Interviewer: The target is ribonuclease VapC: MSVRNVVLDSSAWIEYILDGPNAGEYAKALQAPAERIIVPTVCIFEVYRSIERIVSVKEALAVTMSMQTFTVDILSEGRAREAAMISRTHALSTADAVIYATALAHNADLLTQDADFMKLPSVRYFKRSR

The starting antibody Fv, with heavy (HC) and light (LC) chains each numbered sequentially, is: VH: QVQLVESGGGLVKPGGSLRLSCAASGFPLIFESMSWVRQAPGKGLEWVGRIKSLVKGSTTDYAAPVKGRFTFSRDDSKNTLYLQMSSLKTEDTALYYCTTEARGGSRDSLAFLYWGQGTLVTVSS VL: DIQMTQSPSSLSASVGDRVTITCRASQSISNYLNWYQQKPGKAPKFLIYAASNLQGGVPSRFRGSGSGTDFTLTISSLQPEDFATYYCQQGYSLPVTFGQGTKVEIK

Designer: Every structure and effect on binding here is a model's prediction, with nothing measured.

Interviewer: Consider HC F31->W, HC R103->V and LC Y49->Q. HC F31 rests against target W13, Y16, I17, V63 and S66. HC R103 hydrogen-bonds to the target's Y16 backbone and forms a salt bridge with D19, while LC Y49 has no stable contact. Does this mutant raise, lower or preserve binding?

Designer: It lowers predicted binding sharply, leaving no reliable pose. Two well-connected residues change together, so neither can be singled out.

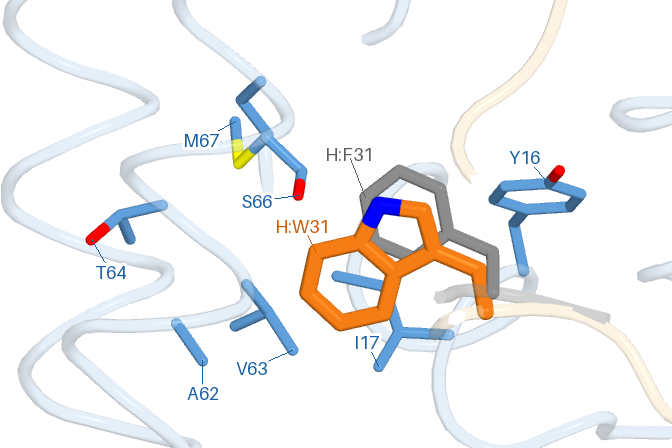
HC F31->W overlaid on the earlier pose near target Y16, I17 and V63, with the old side chain gray, the new orange and the target blue. In every panel, a dashed line is a polar contact in that particular model; the text counts only contacts that most of the models share.

Interviewer: Next come HC E101->N, R103->P and L110->I. Only the arginine steadily touches the target, at Y16, D19, A23 and A27. True or false: binding weakens.

Designer: True, it is predicted to be far weaker. Without a dependable pose, the contacts cannot say which substitution is responsible.

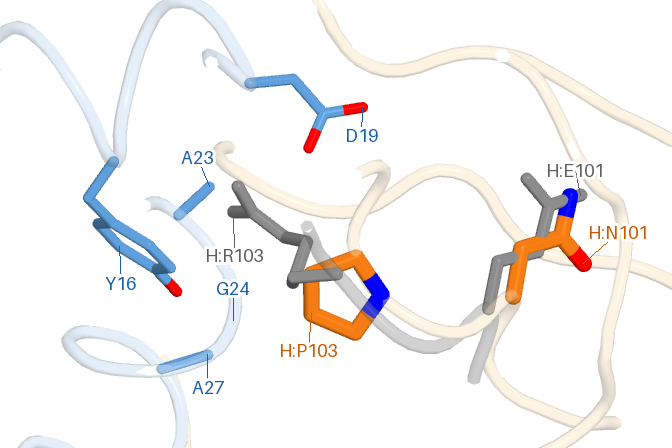
HC R103->P and E101->N with target Y16, D19 and A23.

Interviewer: HC P28 lies against target F70, HC E32 hydrogen-bonds to target Y16, and HC G104 grazes target P21 and G24. How do P28->F, E32->W and G104->Q alter the interaction?

Designer: The modelled interaction is greatly diminished, and the antibody's placement is uncertain. All three residues grow, so crowding is plausible.

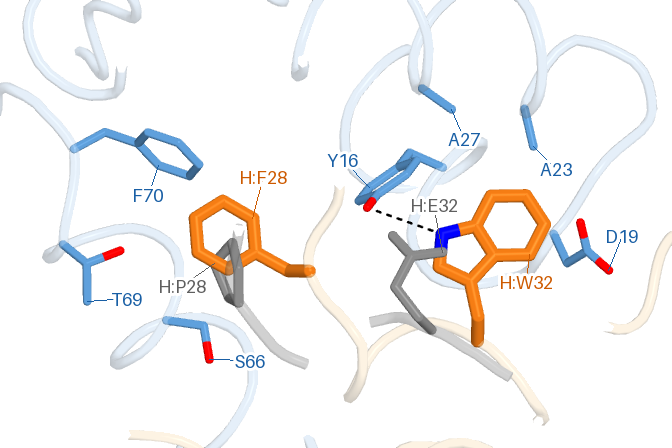
HC P28->F and E32->W with target Y16, S66 and F70.

Interviewer: Consider HC K56->R, R103->S and L113->P. Both original basic residues pair with target D19, and the leucine brushes target Q31. Does binding rise, fall or hold?

Designer: It falls steeply in the prediction, with no settled pose. Disturbed charge pairing might contribute, but nothing isolates it.

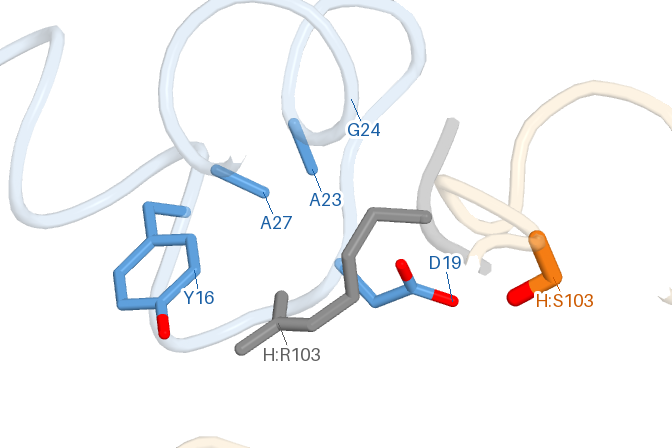
HC R103->S near target Y16, D19 and A23.

Interviewer: Now HC P28->Q, E32->H and S106->G. The proline touches target F70, the glutamate bonds to target Y16, and the serine has no steady partner. True or false: this makes a weaker binder.

Designer: False, it is predicted to bind more strongly and becomes the working design. HC Q28 still meets target F70, and adds hydrogen bonds to T69 and the S66 backbone. HC H32 keeps the bond to target Y16. HC G106 skims target D19, which gains a hydrogen bond from the HC G104 backbone. Packing is lost between HC F31 and target W13, and between HC Y114 and target Q31. Glutamine's amide probably suits the polar groups beside F70, though the substitutions share the credit.

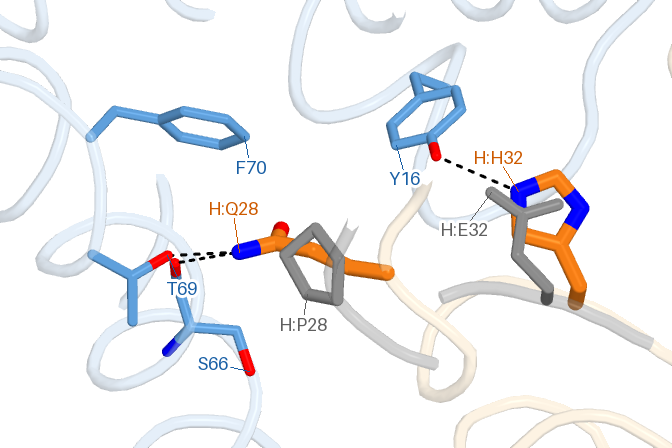
HC P28->Q and E32->H with target Y16, S66, T69 and F70.

Interviewer: In that design, HC G26 grazes target L30 and Q31, HC I30 rests on target A62 and V63, and HC H32 bonds to target Y16. What do G26->E, I30->V and H32->K do to the interaction?

Designer: They greatly diminish it in the model, and no clear pose emerges. The added charges or the shorter hydrophobic side chain could be responsible.

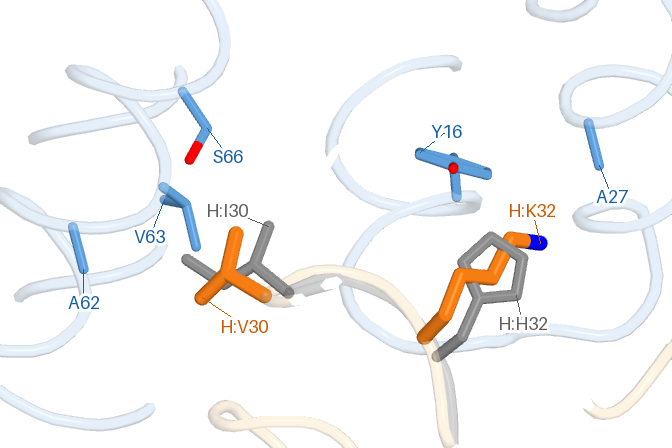
HC I30->V and H32->K with target Y16, A62 and V63.

Interviewer: Consider HC Q28->F alone, replacing the glutamine that meets target S66, T69 and F70. Does it raise, lower or preserve binding?

Designer: It lowers predicted binding greatly, with no trustworthy pose. A ring beside target F70 might look attractive, but phenylalanine cannot make glutamine's side-chain hydrogen bonds and may be too bulky here.

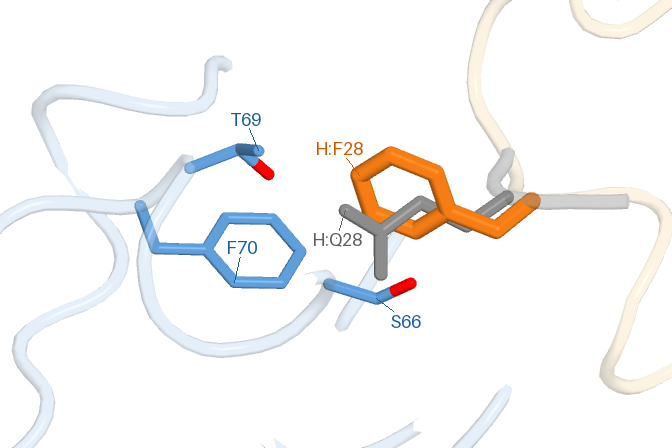
HC Q28->F beside target S66, T69 and F70.

Interviewer: HC G26 brushes target L30 and Q31, HC F31 sits against target Y16, I17, V63 and S66, and HC V55 covers target I17 and L18. True or false: G26->P, F31->W and V55->I weaken binding.

Designer: True, computed binding is much weaker and the pose unresolved. Tryptophan may be too large, or proline may strain the loop.

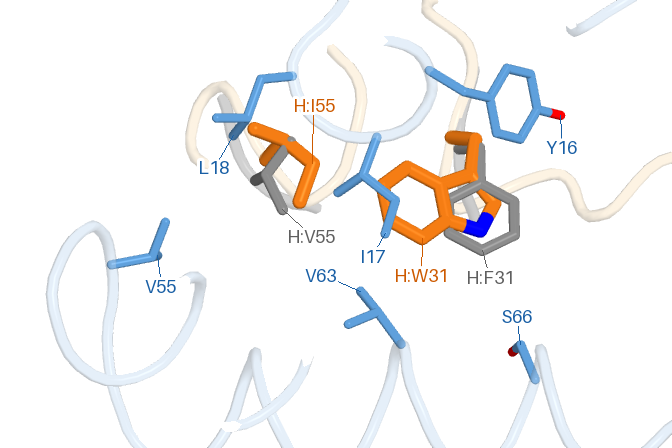
HC F31->W and V55->I overlaid on the earlier pose near target Y16, I17, L18 and V63.

Interviewer: Take HC G26->S, F31->Y and R103->N. The glycine and phenylalanine have those same partners, and the arginine engages target Y16, D19 and A23. How does the interaction change?

Designer: It is predicted to be greatly diminished. No reliable structure shows why, so this says little about any one substitution.

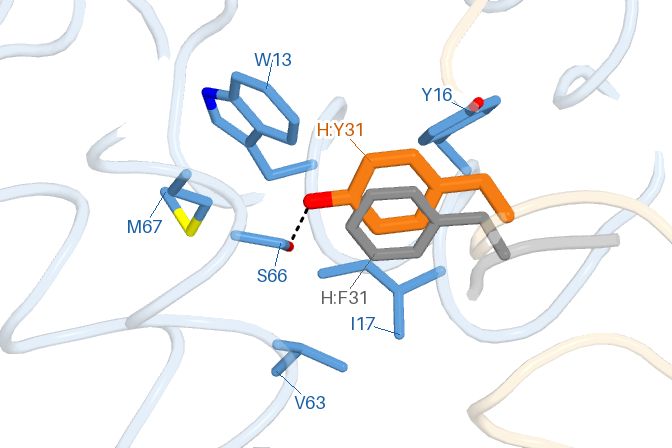
HC F31->Y among target W13, Y16, V63 and M67.

Interviewer: Consider HC I30->Q, V55->F and R103->Y. The old residues respectively touch target A62 and V63; I17 and L18; and Y16, D19 and A23. Is binding raised, lowered or preserved?

Designer: Lowered a great deal in the model, with no convincing pose. A polar amide may suit the hydrophobic patch poorly, and the rings may not fit.

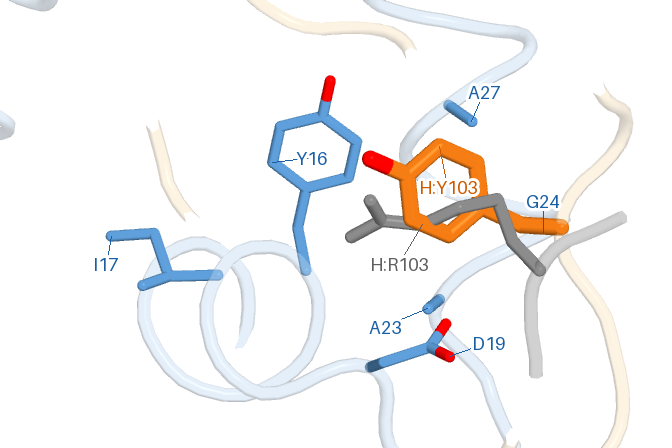
HC R103->Y near target Y16, D19 and A23.

Interviewer: HC I30 contacts target A62 and V63, while target D19 pairs with HC K56 and bonds to the HC G104 backbone. True or false: I30->A, K56->E and G104->L weaken binding.

Designer: True, far weaker binding is expected, and the placement is unclear. Glutamate could repel target D19, alanine offers less packing surface, and leucine may distort the loop.

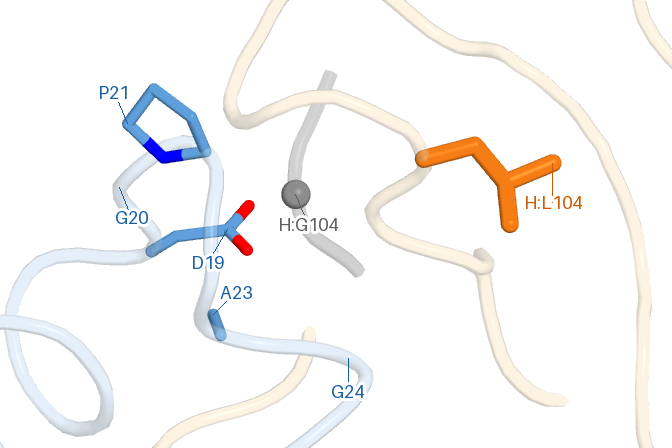
HC G104->L overlaid on the earlier pose near target D19, G20 and P21.

Interviewer: HC R103 bonds to the target's Y16 backbone, lies along Y16, D19 and A23, and forms a salt bridge with D19. How does R103->P alone alter the interaction?

Designer: The predicted interaction is enhanced, and proline joins the working design. It gives up arginine's polar contacts and nestles against target A23, G24 and A27, while HC H32 gains packing against target Y16. The compact ring probably suits those small residues. The earlier mutant containing this proline may therefore have suffered from its other substitutions or its different background.

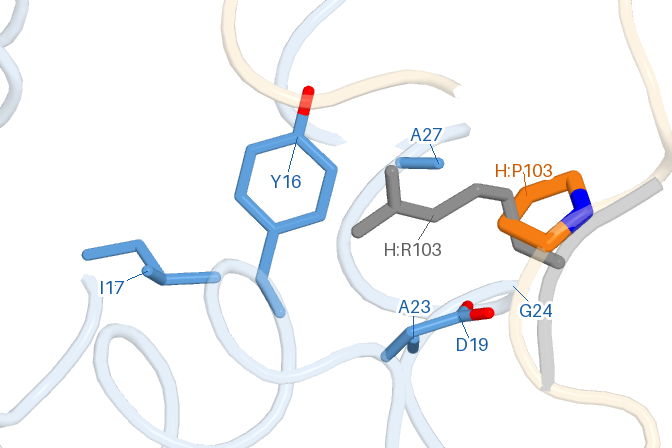
HC R103->P with target Y16, A23, G24 and A27.

Interviewer: Consider HC F31->W, V55->F and G104->R. The phenylalanine meets target Y16, I17, V63 and S66, the valine meets I17 and L18, and the glycine backbone bonds to D19. Does binding rise, fall or hold?

Designer: Predicted binding falls sharply, with no dependable pose. Excess bulk is a reasonable guess. Every mutant with HC W31 has fared badly, although it never appears alone.

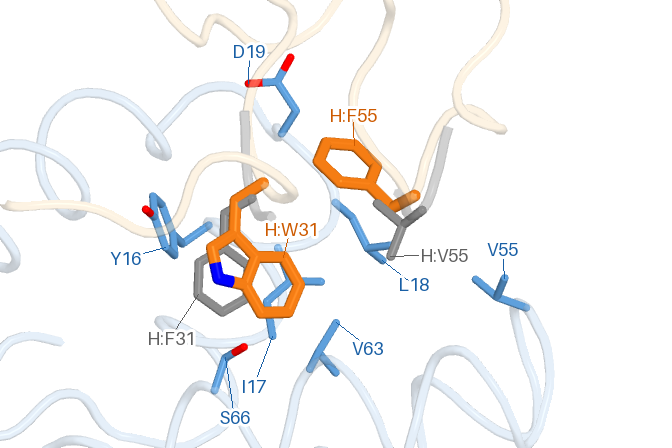
HC F31->W and V55->F overlaid on the earlier pose near target Y16, I17, L18 and V63.

Interviewer: HC Q28 bonds to target S66 and T69 and touches F70, HC I30 touches target A62, and HC G106 has no lasting contact. True or false: Q28->Y, I30->T and G106->D make a weaker binder.

Designer: True, much weaker by prediction, and the pose is uncertain. That fits an aromatic ring being unwelcome at HC 28, though the other substitutions may contribute.

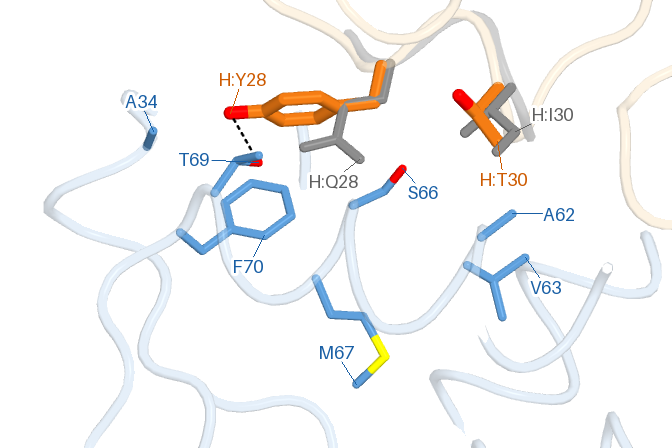
HC Q28->Y and I30->T with target A62, S66, T69 and F70.

Interviewer: HC G26 skims target Q31, HC V55 rests on target I17 and L18, and HC G106 remains unengaged. How do G26->L, V55->I and G106->E affect the interaction?

Designer: The computed interaction is diminished, so the working design stays. HC L26 only brushes target L30 through P33, HC I55 keeps valine's partners, and HC E106 finds no steady one. These contacts do not explain the loss.

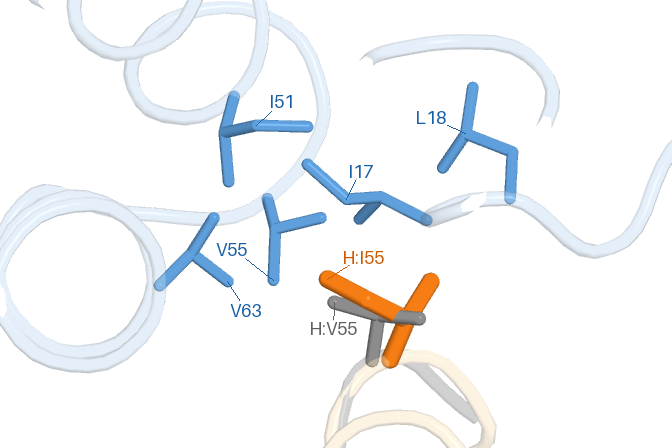
HC V55->I near target I17, L18 and I51.

Interviewer: Consider HC F31->Y, P103->K and Y114->N. The phenylalanine contacts target Y16, I17, V63 and S66, the proline covers A23, G24 and A27, and HC Y114 hydrogen-bonds to target Q31. Does this raise, lower or preserve binding?

Designer: It raises predicted binding, and all three are kept. HC Y31 retains phenylalanine's partners, reaches target W13, and hydrogen-bonds to the backbones of V63 and M67. HC K103 bonds to the target's Y16 backbone and lies against Y16, D19 and A23. HC N114 has no steady contact, and HC K56 loses its salt bridge to target D19. The new contacts plausibly outweigh those losses, but tyrosine cannot take sole credit, especially as it also appears in a much poorer mutant.

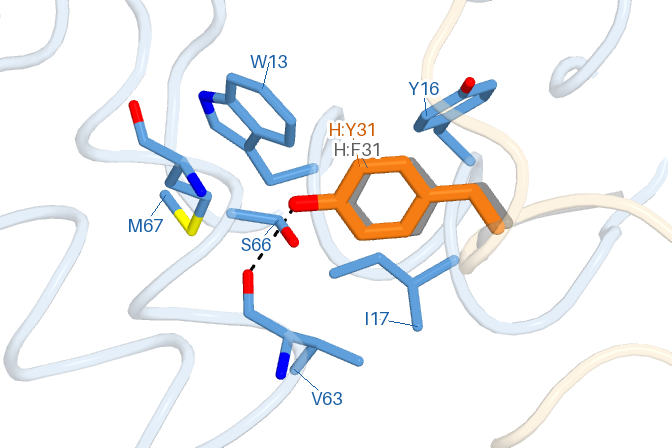
HC F31->Y with target W13, Y16, I17, V63, S66 and M67.

Interviewer: Which design comes out best overall?

Designer: The one carrying HC P28->Q, F31->Y, E32->H, R103->K, S106->G and Y114->N. It has a confidently modelled interface and is predicted to bind far better than the start: VH: QVQLVESGGGLVKPGGSLRLSCAASGFQLIYHSMSWVRQAPGKGLEWVGRIKSLVKGSTTDYAAPVKGRFTFSRDDSKNTLYLQMSSLKTEDTALYYCTTEAKGGGRDSLAFLNWGQGTLVTVSS VL: DIQMTQSPSSLSASVGDRVTITCRASQSISNYLNWYQQKPGKAPKFLIYAASNLQGGVPSRFRGSGSGTDFTLTISSLQPEDFATYYCQQGYSLPVTFGQGTKVEIK

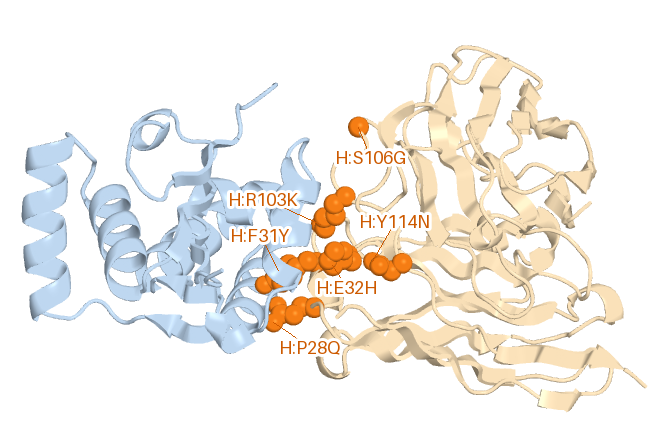
The whole final complex, with the target pale blue, the binder pale orange and side chains that differ from the start as orange spheres.

Interviewer: What does this target want from a binder?

Designer: The predictions favor an interface carried by the HC loops. In the first, they favor glutamine at 28 to bond with target S66 and T69, tyrosine at 31 to combine ring packing with backbone hydrogen bonds, and histidine at 32 against target Y16. Aliphatic side chains remain at HC 30, on target A62 and V63, and at HC 55, on target I17 and L18.

HC 103 can use either proline's compact packing or lysine's reach to the target's Y16 backbone. Salt bridges to target D19 appear dispensable: the best design meets it with a backbone hydrogen bond from HC G104, while HC K56 bonds to the target's L18 backbone.

The clearest thing to avoid is an aromatic ring at HC 28. More tentatively, because they appear only in combinations, the predictions disfavor tryptophan at HC 31, phenylalanine at HC 55, smaller or polar residues at HC 30, and large side chains at HC 104.